# Designing a minibinder against a DUF1425 domain-containing protein

The target is a DUF1425 domain-containing protein from Enterobacteriaceae.

Target sequence: MRKTLGILLLALLMSGCSSRPGIPVSDSQSLVMEGAVLAGGIRASNPSLSYQDGATVAYSSLFNEQSHPVTLYYRFYWYDEKGLEIHPTDNVRALTLEPQSGKRVQSTVFYPNASKVRLFLSLRSEF

Starting minibinder: SSEEFKERLKEIIREAVAEAMEDAGEDEEAPKKLYISAKFEKDGDKQDAYVIPEPGEEEEIVEKFAEYLKEYFNDDADKIEISAEIRQ

Structure prediction before any mutation:
């Protein structure tokens, strides 16, 4: 009886510790692409961090390999050293890449504890 | 050559995906997604790349992800660790 109650309490606590859906927080900067992004001919660099004047900037270069414009959506997620997500979360942003061209996307935060970032790419505006 | 490297990456990715699919049970009704990841180190920095294929896209995405990894690891990457997992 007591062992069963202890297991239930542990399961409840563990359900509250997950980061964004499906991907464990890692020690590094992450790039996450829905498959349609790759299939749609988008190349993306893993995000990099830059530090200046109390700001932390994450950036990635995106490139459209197609012969037609591609519209994609992106969102940055920020985490502290312990892997906890920092709020508020960036908005989803839209970007149209012209054929055979690229652009750099970025997020800038002034949180002193921001140390890790994840860039999520999708062809859908809700994710 | 770079084509040989890509073909080796595809083989490794396919094996990881097959293992992930064998580990997944069918008793869950909730949506599950396949996550394919590559972890590597470049210039002392650890990096991750993930791709999440739609059901039925797996082989096309294996091809595209291997091409992505070939493009970005043609330089200085010491080690590439590829894994796959099915989870919510």

All structures and binding effects here are computed rather than measured, and they may be mistaken.

## The rim of the interface

The first candidate changes the binder with E67D, in its second helix, and K79E, in a loop. Neither original residue holds a contact with the target. With the starting design as the reference, predicted affinity is essentially maintained. The new side chains make no lasting contact either, which probably explains why even a charge reversal passes unnoticed. The reference stays.

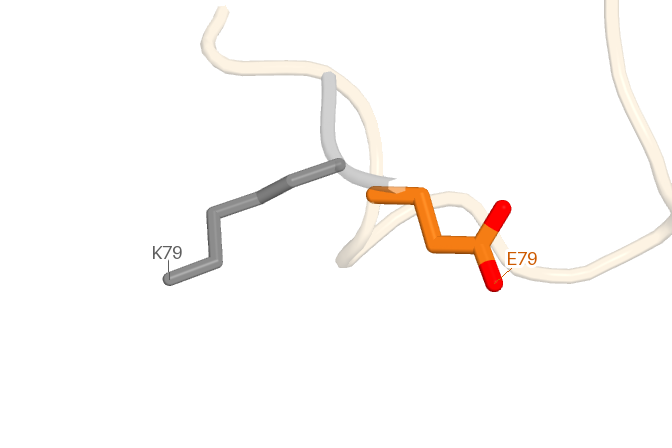
K79E, with no target residue near enough to draw; in the close-ups the old side chain is gray, the new one orange and target residues blue. Here and below, any dashes link polar atoms that lie close in one sampled model; only those that persist from model to model count as bonds in the text.

Next come Y35I, E71Q and Q88R. Binder Y35, on the first strand, lies against target G22 and I23; E71, in the second helix, forms a salt bridge with target R43; and terminal Q88 grazes G22. Introduced into the reference, these changes produce no net shift in predicted binding and are not kept. I35 still meets I23, Q71 hydrogen-bonds to the backbone of target A44, and R88 has no stable partner. The salt bridge seems replaceable, as exposed ion pairs often are.

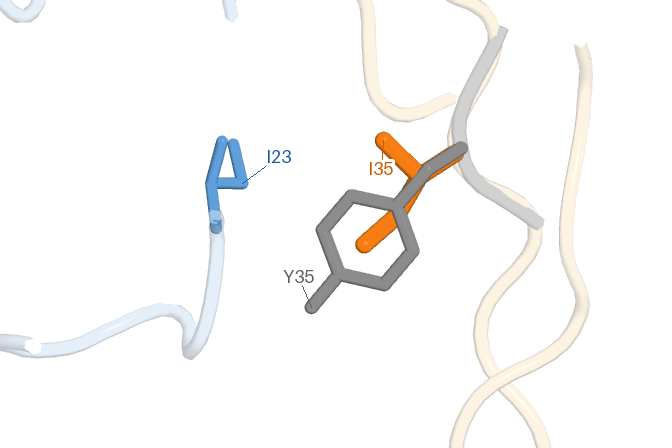
Y35I beside target I23, with the old binder laid onto the new pose.

Another candidate combines Y35F with E60K and Y68R in the second helix. Binder Y35 covers target G22 and I23, E60 just reaches A39, and Y68 rests on L31 while hydrogen-bonding to N46 and the A44 backbone. The affinity prediction comes back flat, so the reference stands. F35 loses steady contact and K60 remains marginal. R68 leans on target L38 and pairs with target E65, but also approaches the positive R43, so gains and losses may cancel.

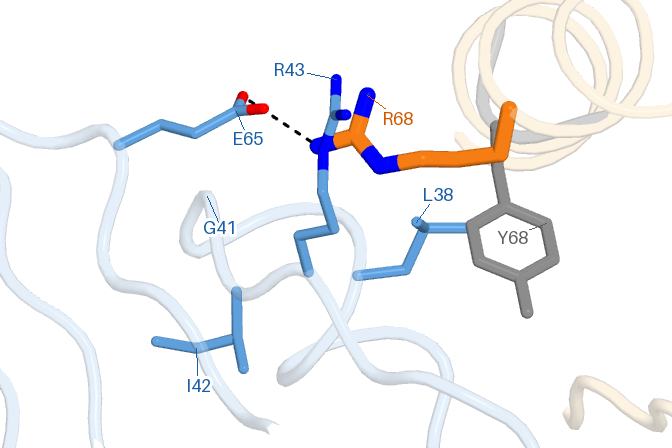
Y68R among target L38, R43 and E65, with the old binder laid onto the new pose.

## The second strand and its surroundings

I52V and K64I follow. Binder I52, on the second strand, makes backbone hydrogen bonds with target M33 and G35 and sets its side chain against F120. K64, in the second helix, lies across target L38 and A39. Against the reference, this variant is predicted to bind more weakly and is dropped. The pose shifts, although I64 keeps both of the lysine's partners. V52 preserves the backbone bonds but no longer reaches F120, a plausible cost of the shorter side chain, though the two changes cannot be separated.

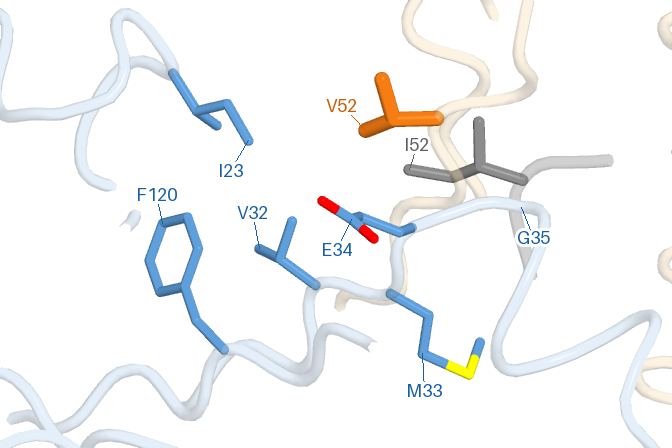
I52V with target V32, M33, G35 and F120.

The next pair is K46E and I52W. Binder K46, on the same strand, brushes target S28 and Q29, while I52 supplies backbone pairing and the F120 contact. Predicted affinity is compromised, and the reference remains. W52 keeps the backbone bonds but lies against target P21, V32 and E34 instead of F120. E46 sits near target D27, and binder E54 comes near target E34. Both a poorly fitting ring and repulsion between acids could contribute.

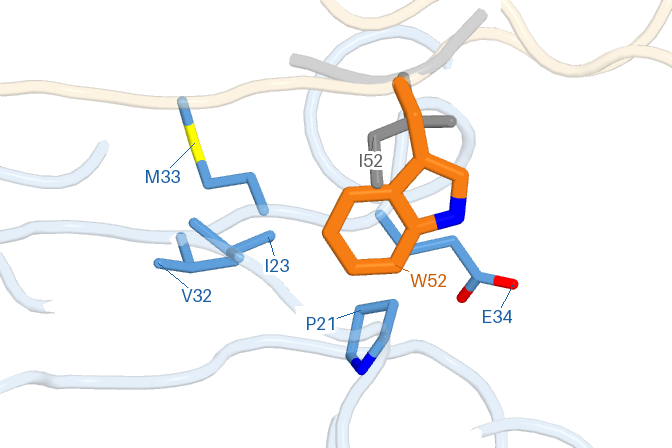
I52W near target P21, V32 and E34, with the old binder laid onto the new pose.

Y35F now appears with V51A and E60D. Binder Y35 touches target G22 and I23, V51 on the second strand presses against L38, and E60 skims A39. In this binder, the combination sharply reduces predicted binding and is discarded. F35 keeps the tyrosine's contacts and D60 stays peripheral, but A51 hardly reaches target M33 and L38. The binder also loses the bond from Y68 to target A44 and the E71 salt bridge. Since Y35F was tolerated earlier, a gap in the hydrophobic packing at position 51 is the leading suspect.

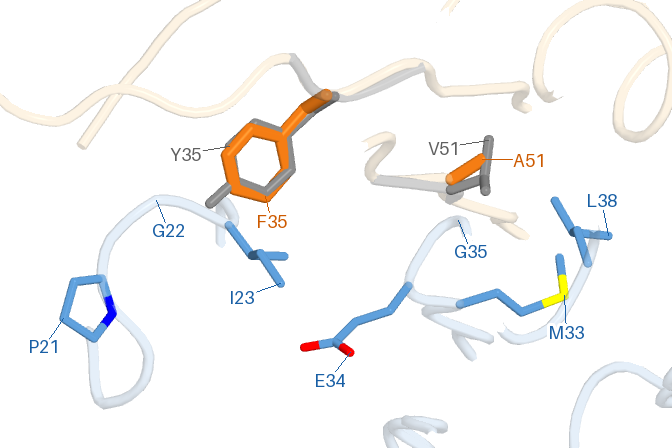
Y35F and V51A with target G22, I23, M33 and L38.

The following candidate carries F40P and I52E. Binder F40, on the first strand, only glances off target N46, whereas I52 engages M33, G35 and F120. Predicted affinity falls steeply relative to the reference, which is retained. P40 has no steady contact, and E52 keeps only the backbone bonds. Proline lacks the amide hydrogen a sheet normally uses, and a carboxylate is a poor substitute for a hydrocarbon beside F120, so either change could be responsible.

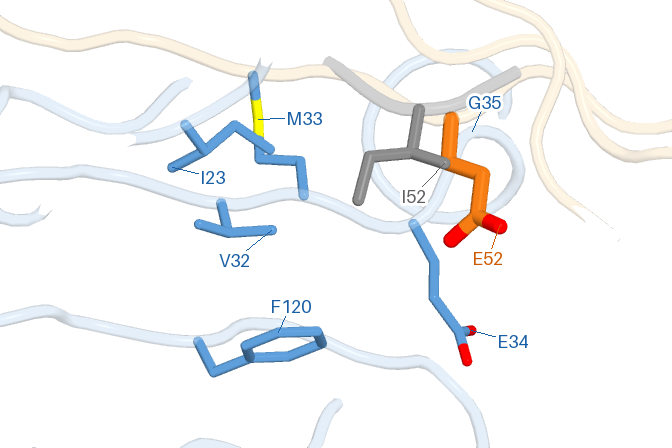
I52E beside target M33, G35 and F120.

## The first and third strands

F40N and R87T are tested together. Binder F40 makes only its light contact with target N46, while R87, on the third strand, lies against target G22 and hydrogen-bonds to its backbone. Introduced into the reference, they produce a large predicted loss of binding and are not kept. The complex cannot be modelled with confidence, so there are no new contacts to interpret. Losing the arginine's bond may matter, or the aromatic ring at position 40 may support the binder's own fold.

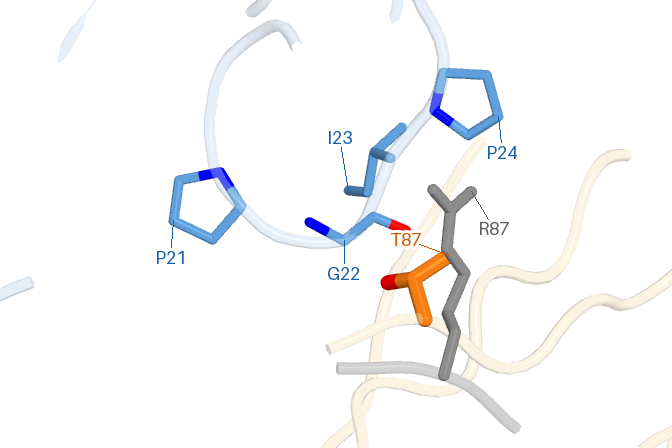
R87T near target G22, with the variant laid onto the earlier design's pose.

Then come Y35T and P53N. Binder Y35 rests on target G22 and I23, and P53, in the loop after the second strand, just meets target G35. The affinity forecast is level, leaving the reference in place. The pose moves and T35 has no lasting contact, while N53 settles against G35 and binder E60 against target A39. These contacts may compensate, but the tyrosine's patch increasingly looks optional.

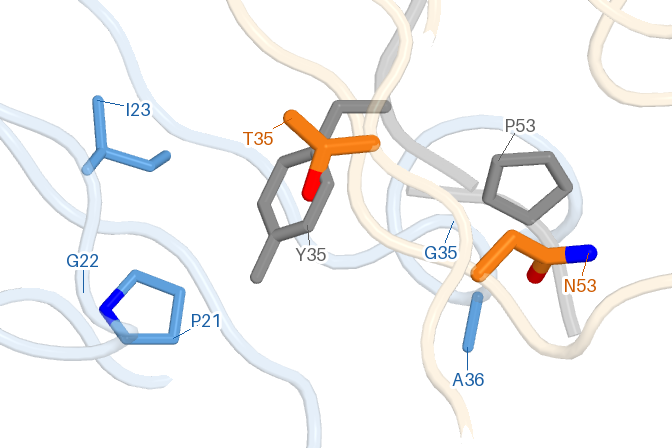
Y35T and P53N with target G22, I23 and G35.

Another candidate brings together I52M, K64V and R87V. Binder I52 contacts target M33, G35 and F120; K64 covers L38 and A39; and R87 bonds to G22. The variant is expected to bind less tightly than the reference and is set aside. M52 retains the backbone bonds and F120 and adds V32 and E34, V64 keeps the lysine's partners, and V87 disengages. Hydrogen bonds from binder D48 to target S28 and from Y68 to target N46 also disappear. Reaching F120 is apparently not sufficient, though the cost could lie at any of the changed positions.

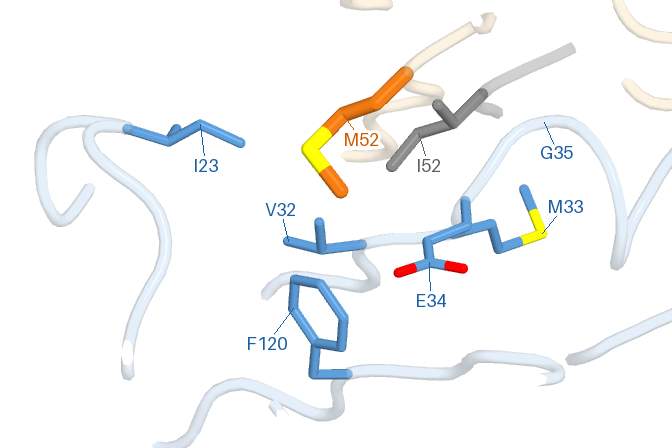
I52M against target V32, E34 and F120.

Y35F and E71Q are next, altering the binder's ring against target G22 and I23 and its salt bridge to R43. Predicted affinity is effectively unaltered, and the reference stays. F35 touches I23, and Q71 again bonds to the backbone of target A44. This supports the view that neither the tyrosine hydroxyl nor the salt bridge is essential.

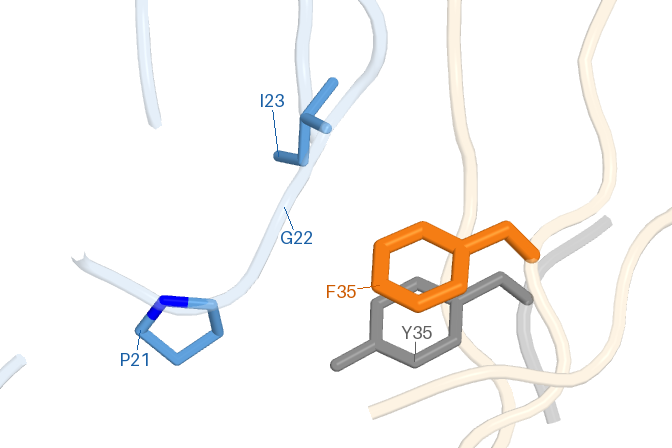
Y35F near target G22 and I23.

## The second helix and the paired strand

The next candidate makes F40Y and Y68H. Binder F40 grazes target N46, and Y68 lies on L31 with hydrogen bonds to N46 and the A44 backbone. In this binder, the pair boosts predicted binding, and the candidate becomes the reference. Y40 touches N46 as lightly as before. H68 gives up the tyrosine's contacts and sits against target M33 and L38, while binder K64 loses target A39. The smaller ring may fit that hydrophobic surface better, but the conservative change at position 40 could equally contribute.

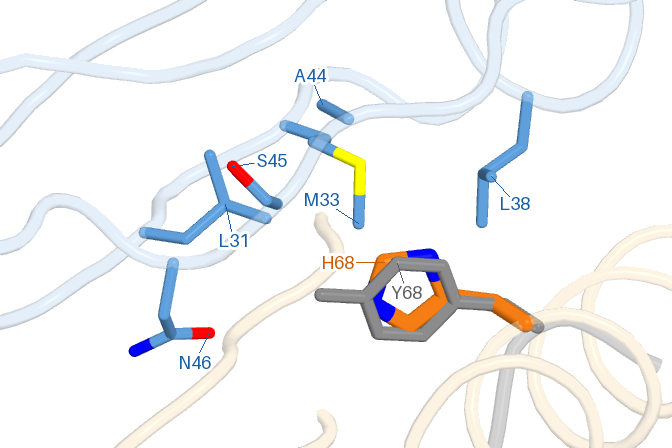
Y68H among target L31, M33, L38, A44 and N46.

On this background come K46L, Y50K and F65L. Binder K46 skims target S28 and Q29; Y50 pairs its backbone with L31 and M33 and covers I23 and V32; and F65, in the second helix, bears on L38. Predicted affinity drops far below that of the reference, which is retained. The pose shifts. L46 remains marginal, K50 keeps the backbone bonds and V32 but loses I23, and L65 still touches L38, although binder H68 leaves target M33. A smaller residue at position 65 may support the helix less well, but the other changes cloud that reading.

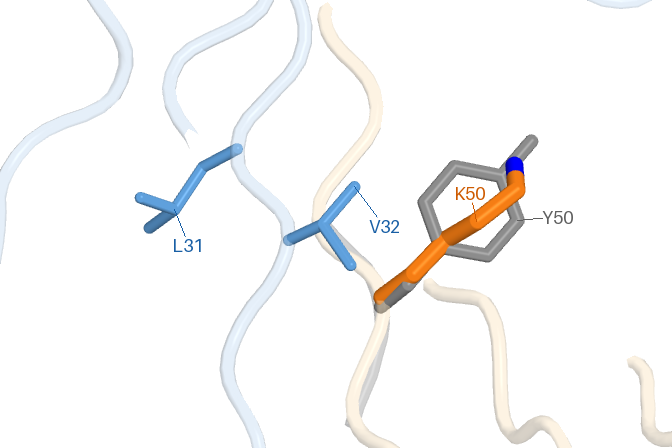
Y50K beside target L31 and V32, with the old binder laid onto the new pose.

K46R, D48L and A49M all fall on the binder's second strand. K46 brushes target S28 and Q29, and A49 brushes L31 and N46. D48 hydrogen-bonds to target S26 and S28, lies against S30, and makes backbone bonds with Q29, L31 and N46. Together the changes produce no net difference in predicted binding and are not carried forward. R46 rests on target S28, and M49 reaches L31, S45 and N46. L48 keeps S30 and the backbone bonds to L31 and N46, but loses the others. Added packing may offset the lost polar contacts.

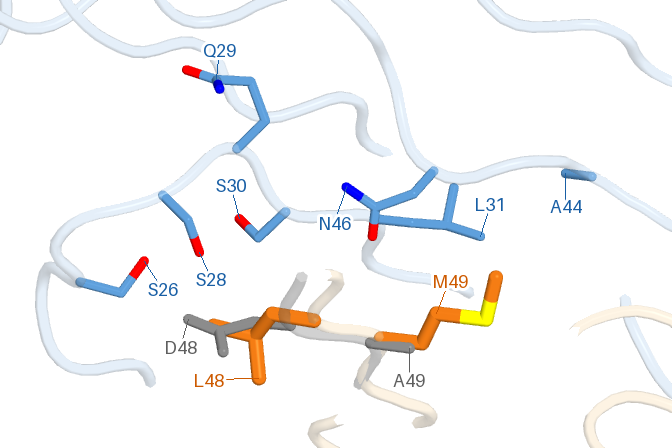
D48L and A49M with target S26, S28, S30, L31 and N46.

The next set is I12R, D48E and Y50E. Binder I12, in the first helix, has no stable target contact. D48 and Y50 pair with the target strand, D48 also bonding to S26 and S28 and Y50 covering I23 and V32. The predicted affinity moves up, and this candidate becomes the reference. R12 stays out of the interface. E48 and E50 keep their backbone bonds and their contacts with target S30 and V32, but give up the serine hydrogen bonds and I23. Binder K46 now lies against target S28 and pairs its backbone with Q29. Extended strand pairing could explain the gain, even with binder K33 now near the like-charged target R124, but no single change can be credited.

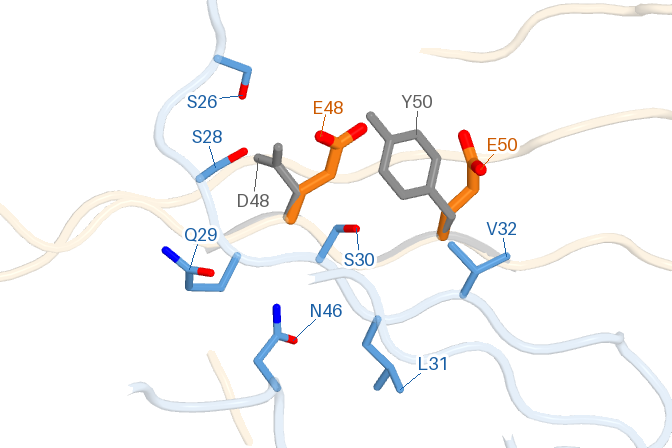
D48E and Y50E along target Q29, S30, L31 and V32.

E50I, K64S and E71A follow. Binder E50 pairs with the target strand and touches V32, K64 lies over L38 and A39, and E71 bridges to R43 while sitting near target E65. Variant and reference are predicted to bind about equally, so the reference stays. I50 reproduces the glutamate's contacts, S64 keeps only L38, and A71 makes none. Position 50 seems to contribute mainly through its backbone, and removing the charge at 71 may relieve repulsion as well as forfeit attraction.

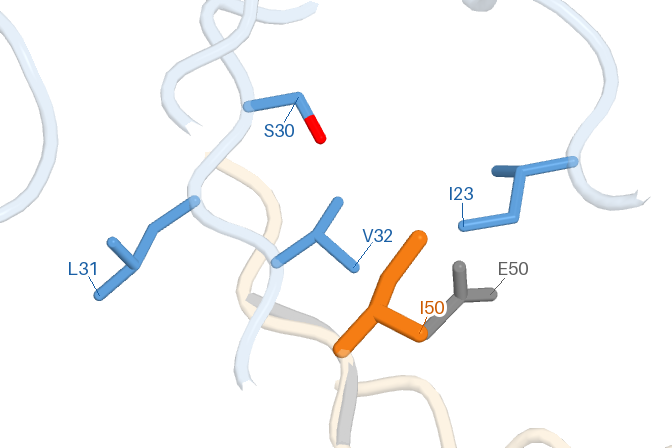
E50I beside target L31 and V32, with the old binder laid onto the new pose.

## The strand's edge and the face of the helix

K46L, E48D and F65I make up the next candidate. Binder K46 touches target D27 and S28, E48 lies on S30 with backbone bonds to Q29, L31 and N46, and F65 meets L38. Predicted affinity is severely compromised, and the candidate is dropped. L46 contacts target V25 and S28, but neither it nor D48 pairs with Q29. I65 scarcely reaches L38, and binder H68 and Y72 lose packing against the target. Aspartate at 48 served in earlier references, so suspicion falls more on the frayed strand at 46 and the missing ring at 65.

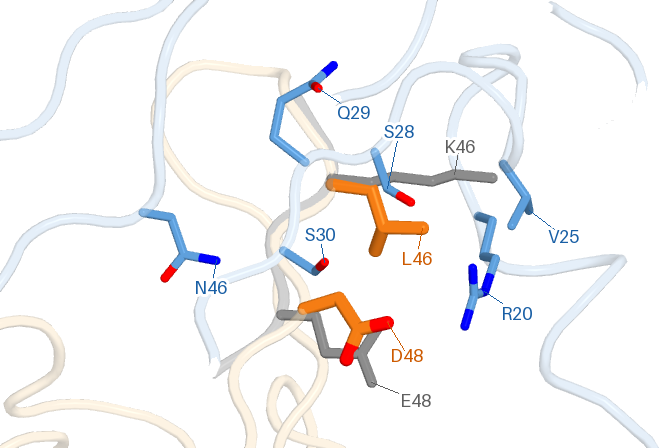
E48D and K46L near target V25, S28, Q29 and S30, with the old binder laid onto the new pose.

Another candidate pairs K46M with E60M. Binder K46 rests on target D27 and S28 and bonds to the Q29 backbone, while E60 just reaches A39. In this binder, the changes do not appreciably alter predicted binding and are not kept. M46 loses D27 but preserves S28 and the Q29 pairing, and M60 lies against A39. A positive charge at 46 therefore seems unnecessary, and a long, unbranched side chain may be enough.

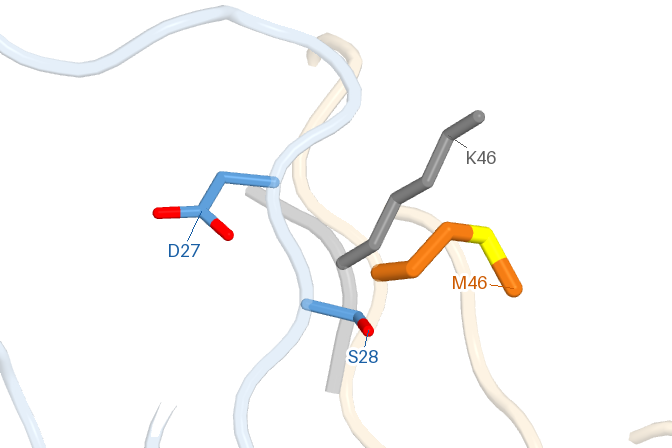
K46M next to target D27 and S28.

E60R and F65D both alter the binder's second helix, where E60 grazes target A39 and F65 presses on L38. Predicted affinity decreases greatly against the reference, which stands. R60 remains peripheral, and D65 has only slight contact with L38. Position 60 accepted lysine and methionine in other candidates, so the likelier cause is placing a short, charged side chain where the ring met a hydrophobic surface.

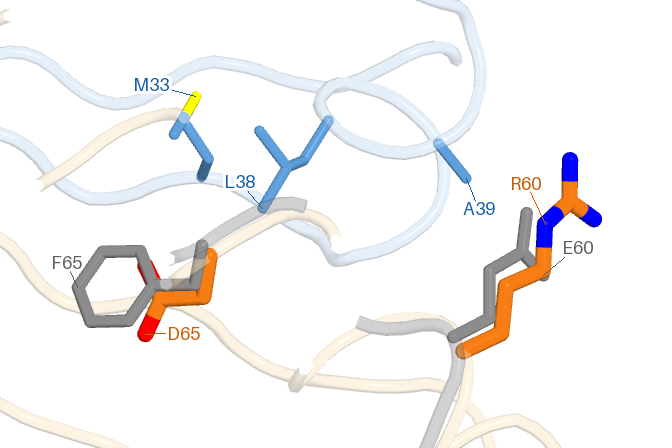
F65D and E60R with target M33, L38 and A39.

## What this target wants from a binder

The best design carries F40Y and Y68H together with I12R, D48E and Y50E. It is predicted to bind far better than the starting design, with a confidently modelled interface.

Final minibinder: SSEEFKERLKERIREAVAEAMEDAGEDEEAPKKLYISAKYEKDGDKQEAEVIPEPGEEEEIVEKFAEHLKEYFNDDADKIEISAEIRQ

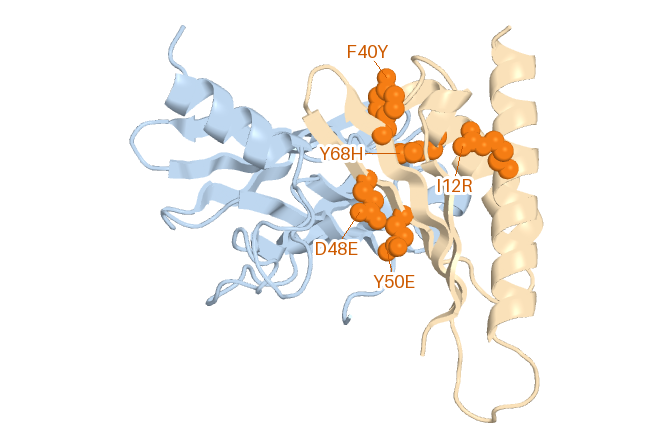
The final complex, with the target pale blue, the binder pale orange and the side chains that differ from the start as orange spheres.

The predictions favor a binder that extends the target's sheet, with positions 46, 48, 50 and 52 making backbone hydrogen bonds along target Q29 to G35. Side chains at 48 and 50 have some latitude. The best design has glutamate at both, yet leucine at 48 and isoleucine at 50 appear in neutral candidates. At 46, lysine, arginine and methionine are accommodated, whereas leucine, and glutamate beside target D27, appear only in candidates predicted to bind more weakly.

The hydrophobic contacts look less forgiving. The predictions favor keeping binder I52 against target V32 and F120, and V51 and F65 against target L38. Every candidate that replaces one of these fares worse, although each carries other changes too. Binder I61 lies on target G35 but was never varied. Histidine at 68, against target M33, is favored in combination with tyrosine at 40.

On the same evidence, a design should avoid shrinking or charging those hydrophobic residues and avoid losing the aromatic ring at 40. Replacing binder R87, or putting a beta-branched residue at 64, also calls for caution. Binder positions 35, 60, 67, 71 and 79 tolerate substitution in the models, so strand pairing and close hydrophobic fit deserve attention before salt bridges at the rim.